Shaping a nanobody against staphostatin B

The target is staphostatin B, a protease inhibitor from Staphylococcus aureus: MYQLQFINLVYDTTKLTHLEQTNINLFIGNWSNHQLQKSICIRHGDDTSHNQYHILFIDTAHQRIKFSSIDNEEIIYILDYDDTQHILMQTSSKQGIGTSRPIVYERLV

The starting binder is a nanobody of 115 residues: QLQLVESGGGLVQAGGSMRLSCAASRNLPITVMGWHRQAPGKQRELVAKIVVSVTRYADSVKGRFTISRDNTKNTVYLQMNSLKVEDTAVYYCAAEVLNQDPRYWGQGTQVTVSS

Predicted structure:
Amino acid sequence: MYQLQFINLVYDTTKLTHLEQTNINLFIGNWSNHQLQKSICIRHGDDTSHNQYHILFIDTAHQRIKFSSIDNEEIIYILDYDDTQHILMQTSSKQGIGTSRPIVYERLV
Amino acid sequence: QLQLVESGGGLVQAGGSMRLSCAASRNLPITVMGWHRQAPGKQRELVAKIVVSVTRYADSVKGRFTISRDNTKNTVYLQMNSLKVEDTAVYYCAAEVLNQDPRYWGQGTQVTVSS
């Protein structure tokens, strides 16, 4: 049975450059890892969304974003863009205790 | 770089209301604004925060406090109703700016609730 994670990214588009907005858009979509039976759904969020996350860092040079849940700041999520079909997700603690092994997610249609 | 200027504190009787304001000095890409408080002998704790328009509150203040933001003035407000003696603390404005760490803090404003 697949574990599904909803990630609704909350941010003010009027405060971002076009390149930063483009960088975030790379990750929007439905993604899965069939071996681990995990799926993530990454969308643009608003104030009516559940599972809200705010963006901490946008690294346009490496096509990476970092974000955390509005409800749990202690977990830092890191997404890296590989290509149109693959992204990588890692987690780290806010206190700086190591970074998880990357989970490769494949884009769903 | 970013300065946060709080206003609105003071003395109020239990059951009363008070409104705090915090203005940011510059138009930076602020991702989060909020209020924290520190009572004598206690650690600083989150009271309320706002991310764009999404609000979060500490359990101890839900239903009594309301955070809001005026996007045109880079200003955040904390409306505090039904105040209790336990709400007595120094209240600090905080802001997070995209791609910047650490969080910015105001100087604090004293709120004193008398019985």

The site centers on a target strand running from His54 to Ile58. Around it lie loops carrying Val10 to Asp12, Asp46, Asp47, Gln52, Ile70, Asp71 and Glu73, along with the helical residues Lys15 and Glu20. Numbering is sequential along each chain, with no antibody scheme applied to the nanobody or its binding loops, CDR1, CDR2 and CDR3.

Every structure and binding effect here is computed, not measured. Each step makes one swap in the current lead, the best design so far. At first that is the starting nanobody, which cannot be placed reliably on the target.

The first step, T31I in CDR1, is predicted to leave the stability of the complex about the same. Isoleucine replaces a small polar side chain with a hydrophobic one, but neither version settles into a dependable pose, so there are no contacts to compare. Thr31 stays.

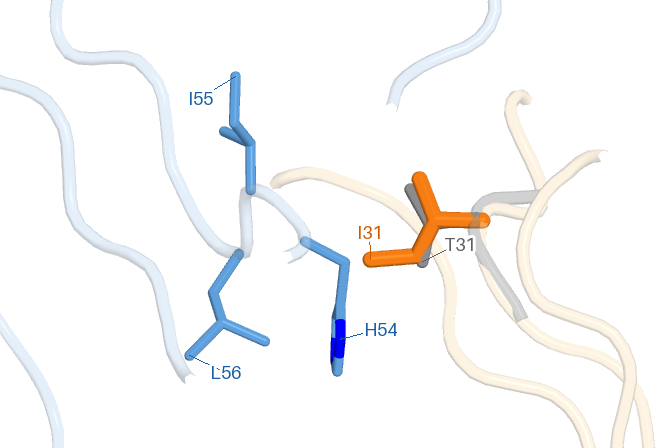
T31I, with the old side chain in gray, the new one in orange, and target residues His54, Ile55 and Leu56 in blue. Each close-up shows one of several predicted models, with close polar atoms joined by dashes; the text counts only contacts that most of the models share.

In CDR3, E96L is predicted to stabilize the complex greatly. The nanobody now takes up a defined position, although Leu96 itself only grazes the target's His54 and Leu56. Such light contact hardly explains so large a gain, and the benefit may lie in removing the glutamate. A charged group is costly to shield from water, and a negative one may also be repelled by the target's Glu73. This design becomes the current lead.

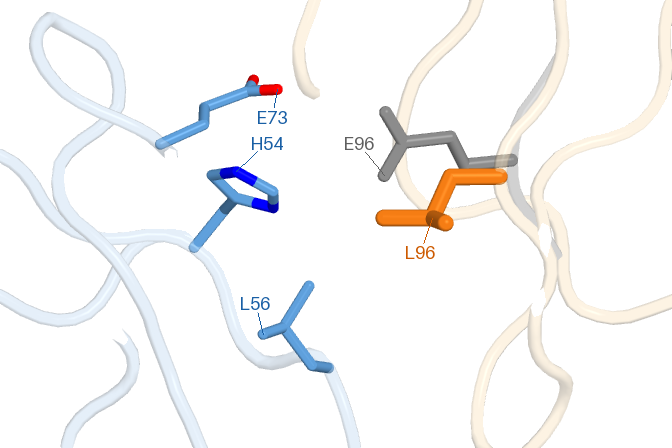
E96L, shown with target residues His54, Leu56 and Glu73.

Next comes V52M in CDR2, which makes no appreciable difference to predicted stability. Methionine rests against the target's Val10, Tyr11 and Asp12, just as valine does. Nearby, the binder's Ser53 gains a hydrogen bond to the backbone of target Asp46, and its Val54 trades contact with target Asp47 for Val10. The patch seems to accept a longer hydrophobic side chain without rewarding it, and Val52 is kept.

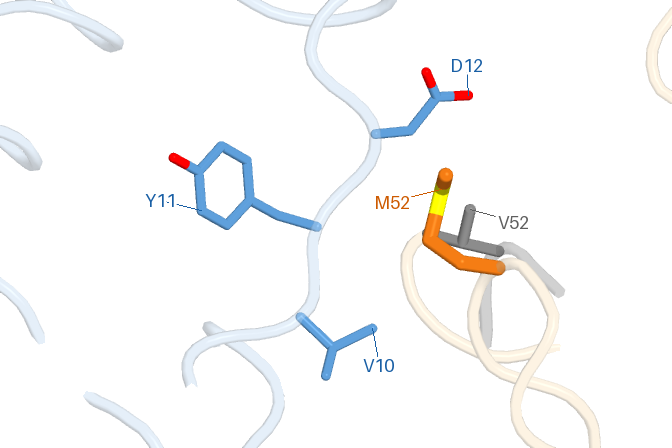
V52M, shown with target residues Val10, Tyr11 and Asp12.

R56Y, also in CDR2, is predicted to destabilize the complex severely. In the current lead, Arg56 hydrogen-bonds to the target's Gln52 and lies against its Asp71, forming a salt bridge. With tyrosine there is no longer a reliable pose. A stiff, neutral ring cannot pair with the aspartate's charge, which is a likely reason for the loss. Arg56 stays.

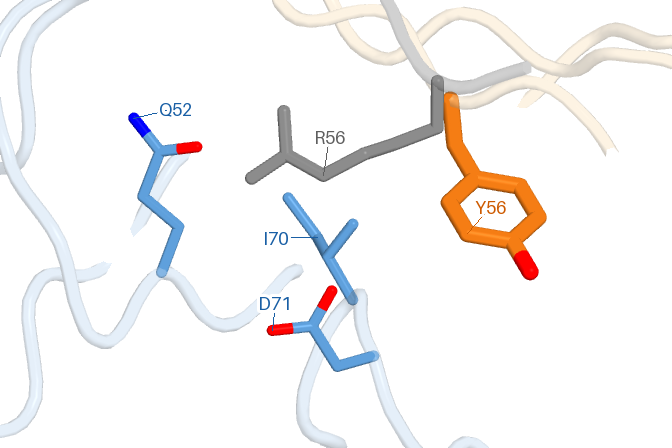
R56Y, shown with target residues Gln52, Ile70 and Asp71.

The prediction for S53G, in the same loop, is a less stable complex. Serine and glycine both just brush the target's Asp47. Elsewhere, binder Pro29 gains contact with target Lys15 and binder Asn99 gains a hydrogen bond to target Glu20, while binder Lys49 stops packing against target Ile70. Glycine may loosen CDR2 by more than the new contacts can repay. The swap is dropped.

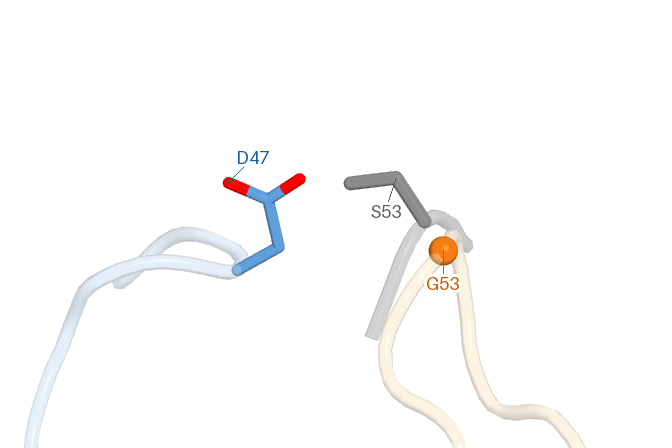
S53G, shown with target residue Asp47.

One position back, V52G is predicted to destabilize the complex. Where valine covers the target's Val10, Tyr11 and Asp12, glycine only skims the latter two. The binder's Val54 picks up contacts with target Val10 and Asp46, but its Leu98 loses touch with target Ile55. Together with the methionine result, this suggests that position 52 needs some hydrophobic bulk, and valine remains.

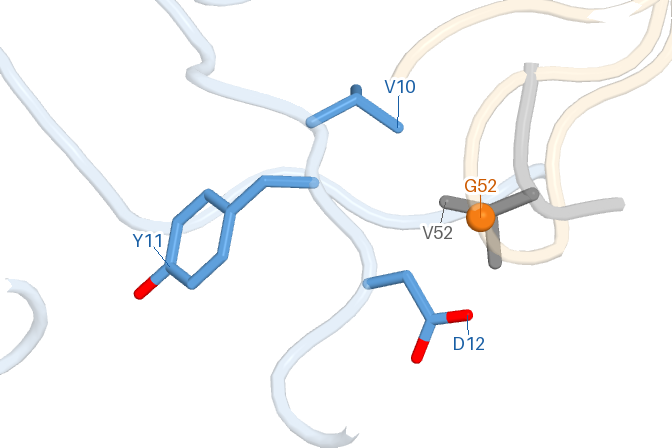
V52G, shown with target residues Val10, Tyr11 and Asp12.

Back in CDR3, L96K brings a large predicted destabilization. Leucine's light touch on the target's His54 and Leu56 gives way to a design with no trustworthy placement. Since glutamate also fares poorly here, the position appears to disfavor charge of either sign. The current lead keeps Leu96.

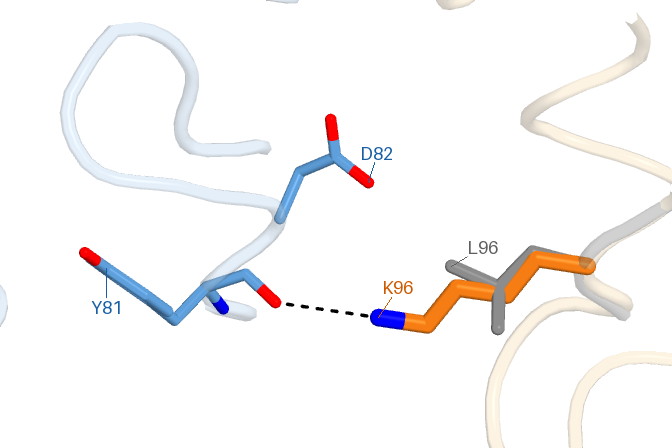
L96K, with the old binder laid onto the new pose and target residues Tyr81 and Asp82 drawn.

The CDR2 swap K49W is predicted to destabilize the complex sharply. Lys49 lies along the target's Ile70, hydrogen-bonds to that residue's backbone and forms a salt bridge with target Glu73. Tryptophan is bulky and uncharged, so it probably cannot reproduce this arrangement, and the pose becomes uncertain. The swap is discarded.

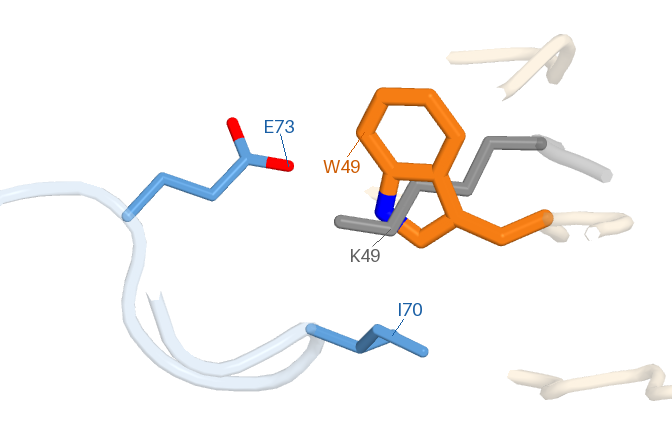
K49W, shown with target residues Ile70 and Glu73.

With N27Q in CDR1, the complex is predicted to lose stability. Asn27 makes glancing contact with the target's Lys15, whereas glutamine, the same amide on a longer arm, finds no lasting partner. The binder's Val54 also loses its contact with target Asp47. These small changes do not clearly explain the result. Asn27 is retained.

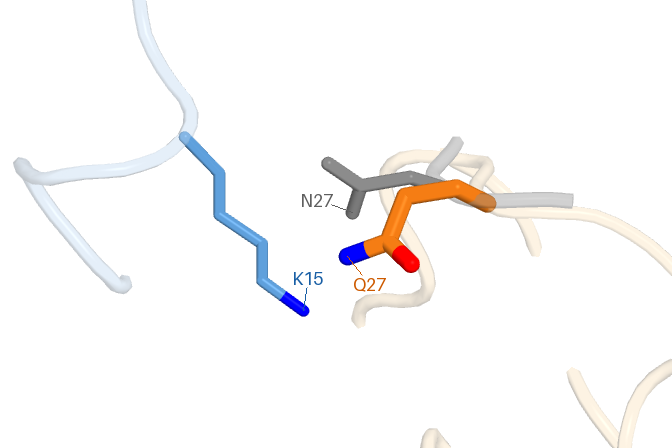
N27Q, shown with target residue Lys15.

A strong destabilization is predicted for N99L in CDR3. Asn99 ties the loop to the target strand, making a backbone-to-backbone hydrogen bond with Leu56, resting on Phe57 and hydrogen-bonding to the backbone of Ile58. Leucine is similar in size, yet it leaves the nanobody without a well-defined pose. Its side chain cannot form hydrogen bonds, which suggests that the amide helps hold this pairing together. Asn99 stays.

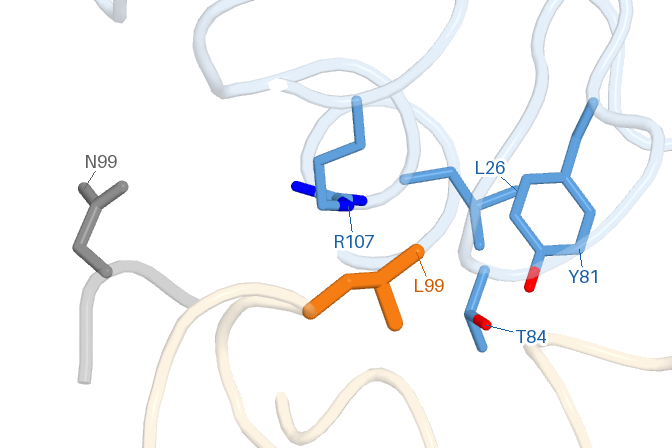
N99L, with the old binder laid onto the new pose and target residues Leu26, Tyr81, Thr84 and Arg107 drawn.

K49Q is predicted to destabilize the complex heavily. Glutamine is slender and can donate hydrogen bonds, but it cannot replace lysine's salt bridge to the target's Glu73, and no dependable pose emerges. Excess bulk therefore seems not to be the only way to upset this CDR2 position. The current lead is unchanged.

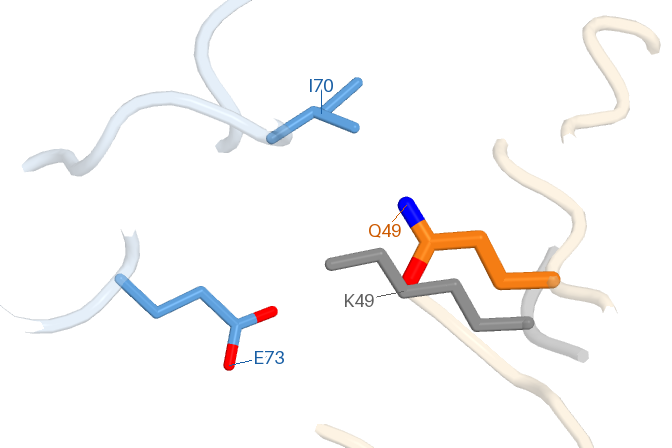
K49Q, shown with target residues Ile70 and Glu73.

At the same position, K49R is predicted to make the complex far less stable. Arginine keeps the positive charge, and still the nanobody cannot be placed with confidence. Taken together, the three swaps suggest that shape matters as well as charge. Lysine's compact amino group may fit between the target's Ile70 backbone and Glu73 in a way that arginine's broad, flat tip cannot. Lys49 is kept.

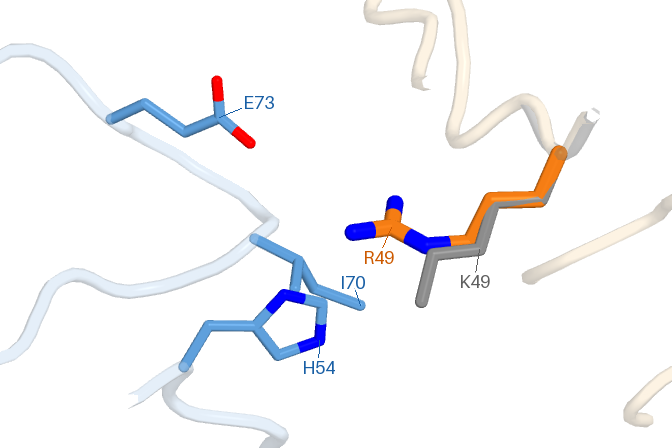
K49R, with the old binder laid onto the new pose and target residues His54, Ile70 and Glu73 drawn.

S53K in CDR2 is predicted to stabilize the complex. Serine hardly reaches the target's Asp47, while the longer lysine lies against it. A positive charge probably suits this acidic loop too, although no salt bridge appears in the model. The order of glycine, serine and lysine is consistent with a benefit from greater reach. The current lead now carries E96L+S53K.

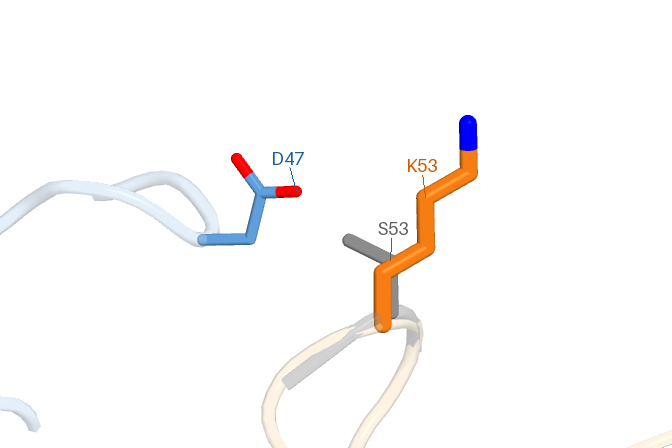
S53K, shown with target residue Asp47.

In CDR1, V32N is predicted to destabilize the complex slightly. Asparagine keeps valine's contact with the target's His54 and adds a hydrogen bond to its Glu73. Binder Val51 also gains contact with His54, while binder Arg56 loses its packing against target Asp71. The new hydrogen bond may not quite cover that loss and the cost of taking an amide out of water. Val32 stays.

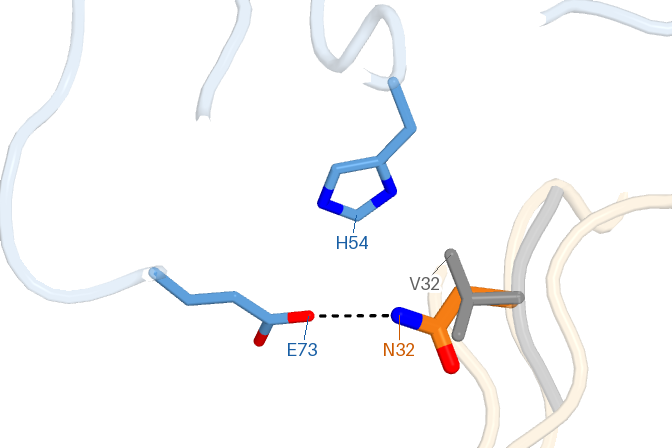
V32N, shown with target residues His54 and Glu73.

A slight stabilization is predicted for P29N, also in CDR1. Proline only brushes the target's Lys15, whereas asparagine settles against it and hydrogen-bonds to its backbone. Proline has no hydrogen-bond donor, so this added bond plausibly accounts for the small gain. The swap joins E96L+S53K in the current lead.

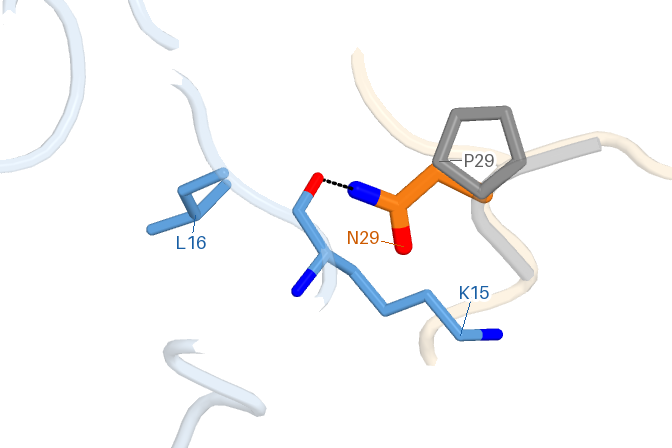
P29N, shown with target residues Lys15 and Leu16.

Tried again on this updated lead, L96K is predicted to destabilize the complex, though less severely than before. This time the pose is defined, and lysine exchanges leucine's faint contacts with the target's His54 and Leu56 for a salt bridge to its Glu73. Binder Asn27 gains a hydrogen bond to target Lys15 and binder Val51 meets target His54, but binder Leu98 comes away from target Ile55. Even with a partner, a charge here seems to cost more than it returns, so Leu96 remains.

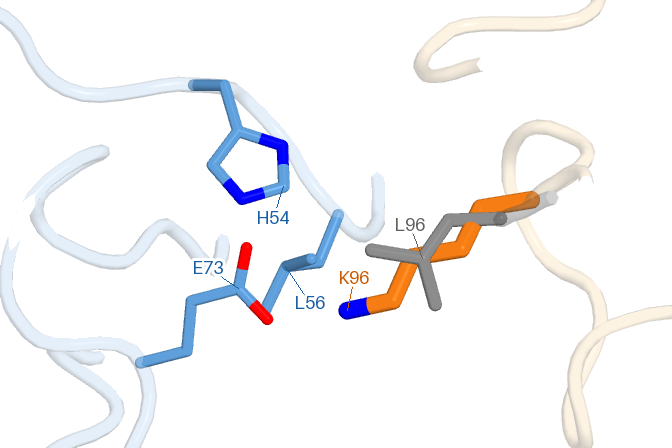
L96K, shown with target residues His54, Leu56 and Glu73.

The best design overall is P29N+S53K+E96L. It is predicted to form a far more stable complex than the starting nanobody, with moderate confidence in the modelled interface.

Its sequence is: QLQLVESGGGLVQAGGSMRLSCAASRNLNITVMGWHRQAPGKQRELVAKIVVKVTRYADSVKGRFTISRDNTKNTVYLQMNSLKVEDTAVYYCAALVLNQDPRYWGQGTQVTVSS

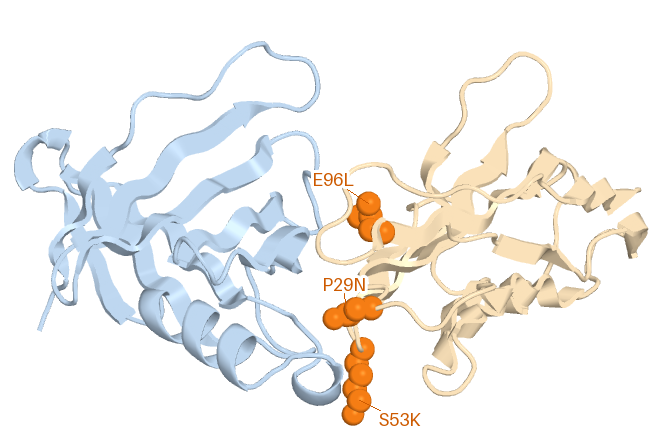
The whole final complex, with the target in pale blue, the binder in pale orange and the side chains changed by P29N+S53K+E96L as orange spheres.

Against this target, the predictions favor a binder anchored by specific polar side chains. Lys49 engages the target's Ile70 and Glu73, Arg56 its Gln52 and Asp71, and Asn99 its strand from Leu56 to Ile58. Hydrophobic packing surrounds these anchors, with binder Val32 on target His54 and valine or methionine at position 52 on target Val10 to Asp12. The binder's Val51, Val54 and Leu98 add more packing, and its Arg103 forms a salt bridge with target Glu73, though no swap tests them.

The largest predicted gain comes from an uncharged leucine at position 96. Smaller ones come from lysine at 53, beside the target's Asp47, and asparagine at 29, within reach of the backbone of target Lys15. The predictions argue against glutamate or lysine at 96, glycine at 52 or 53, glutamine at 27 and every replacement tried at the anchors, even arginine for lysine. They also caution against judging a swap by a new hydrogen bond or salt bridge, since V32N and L96K each gain one with the target's Glu73 and still lower the predicted stability.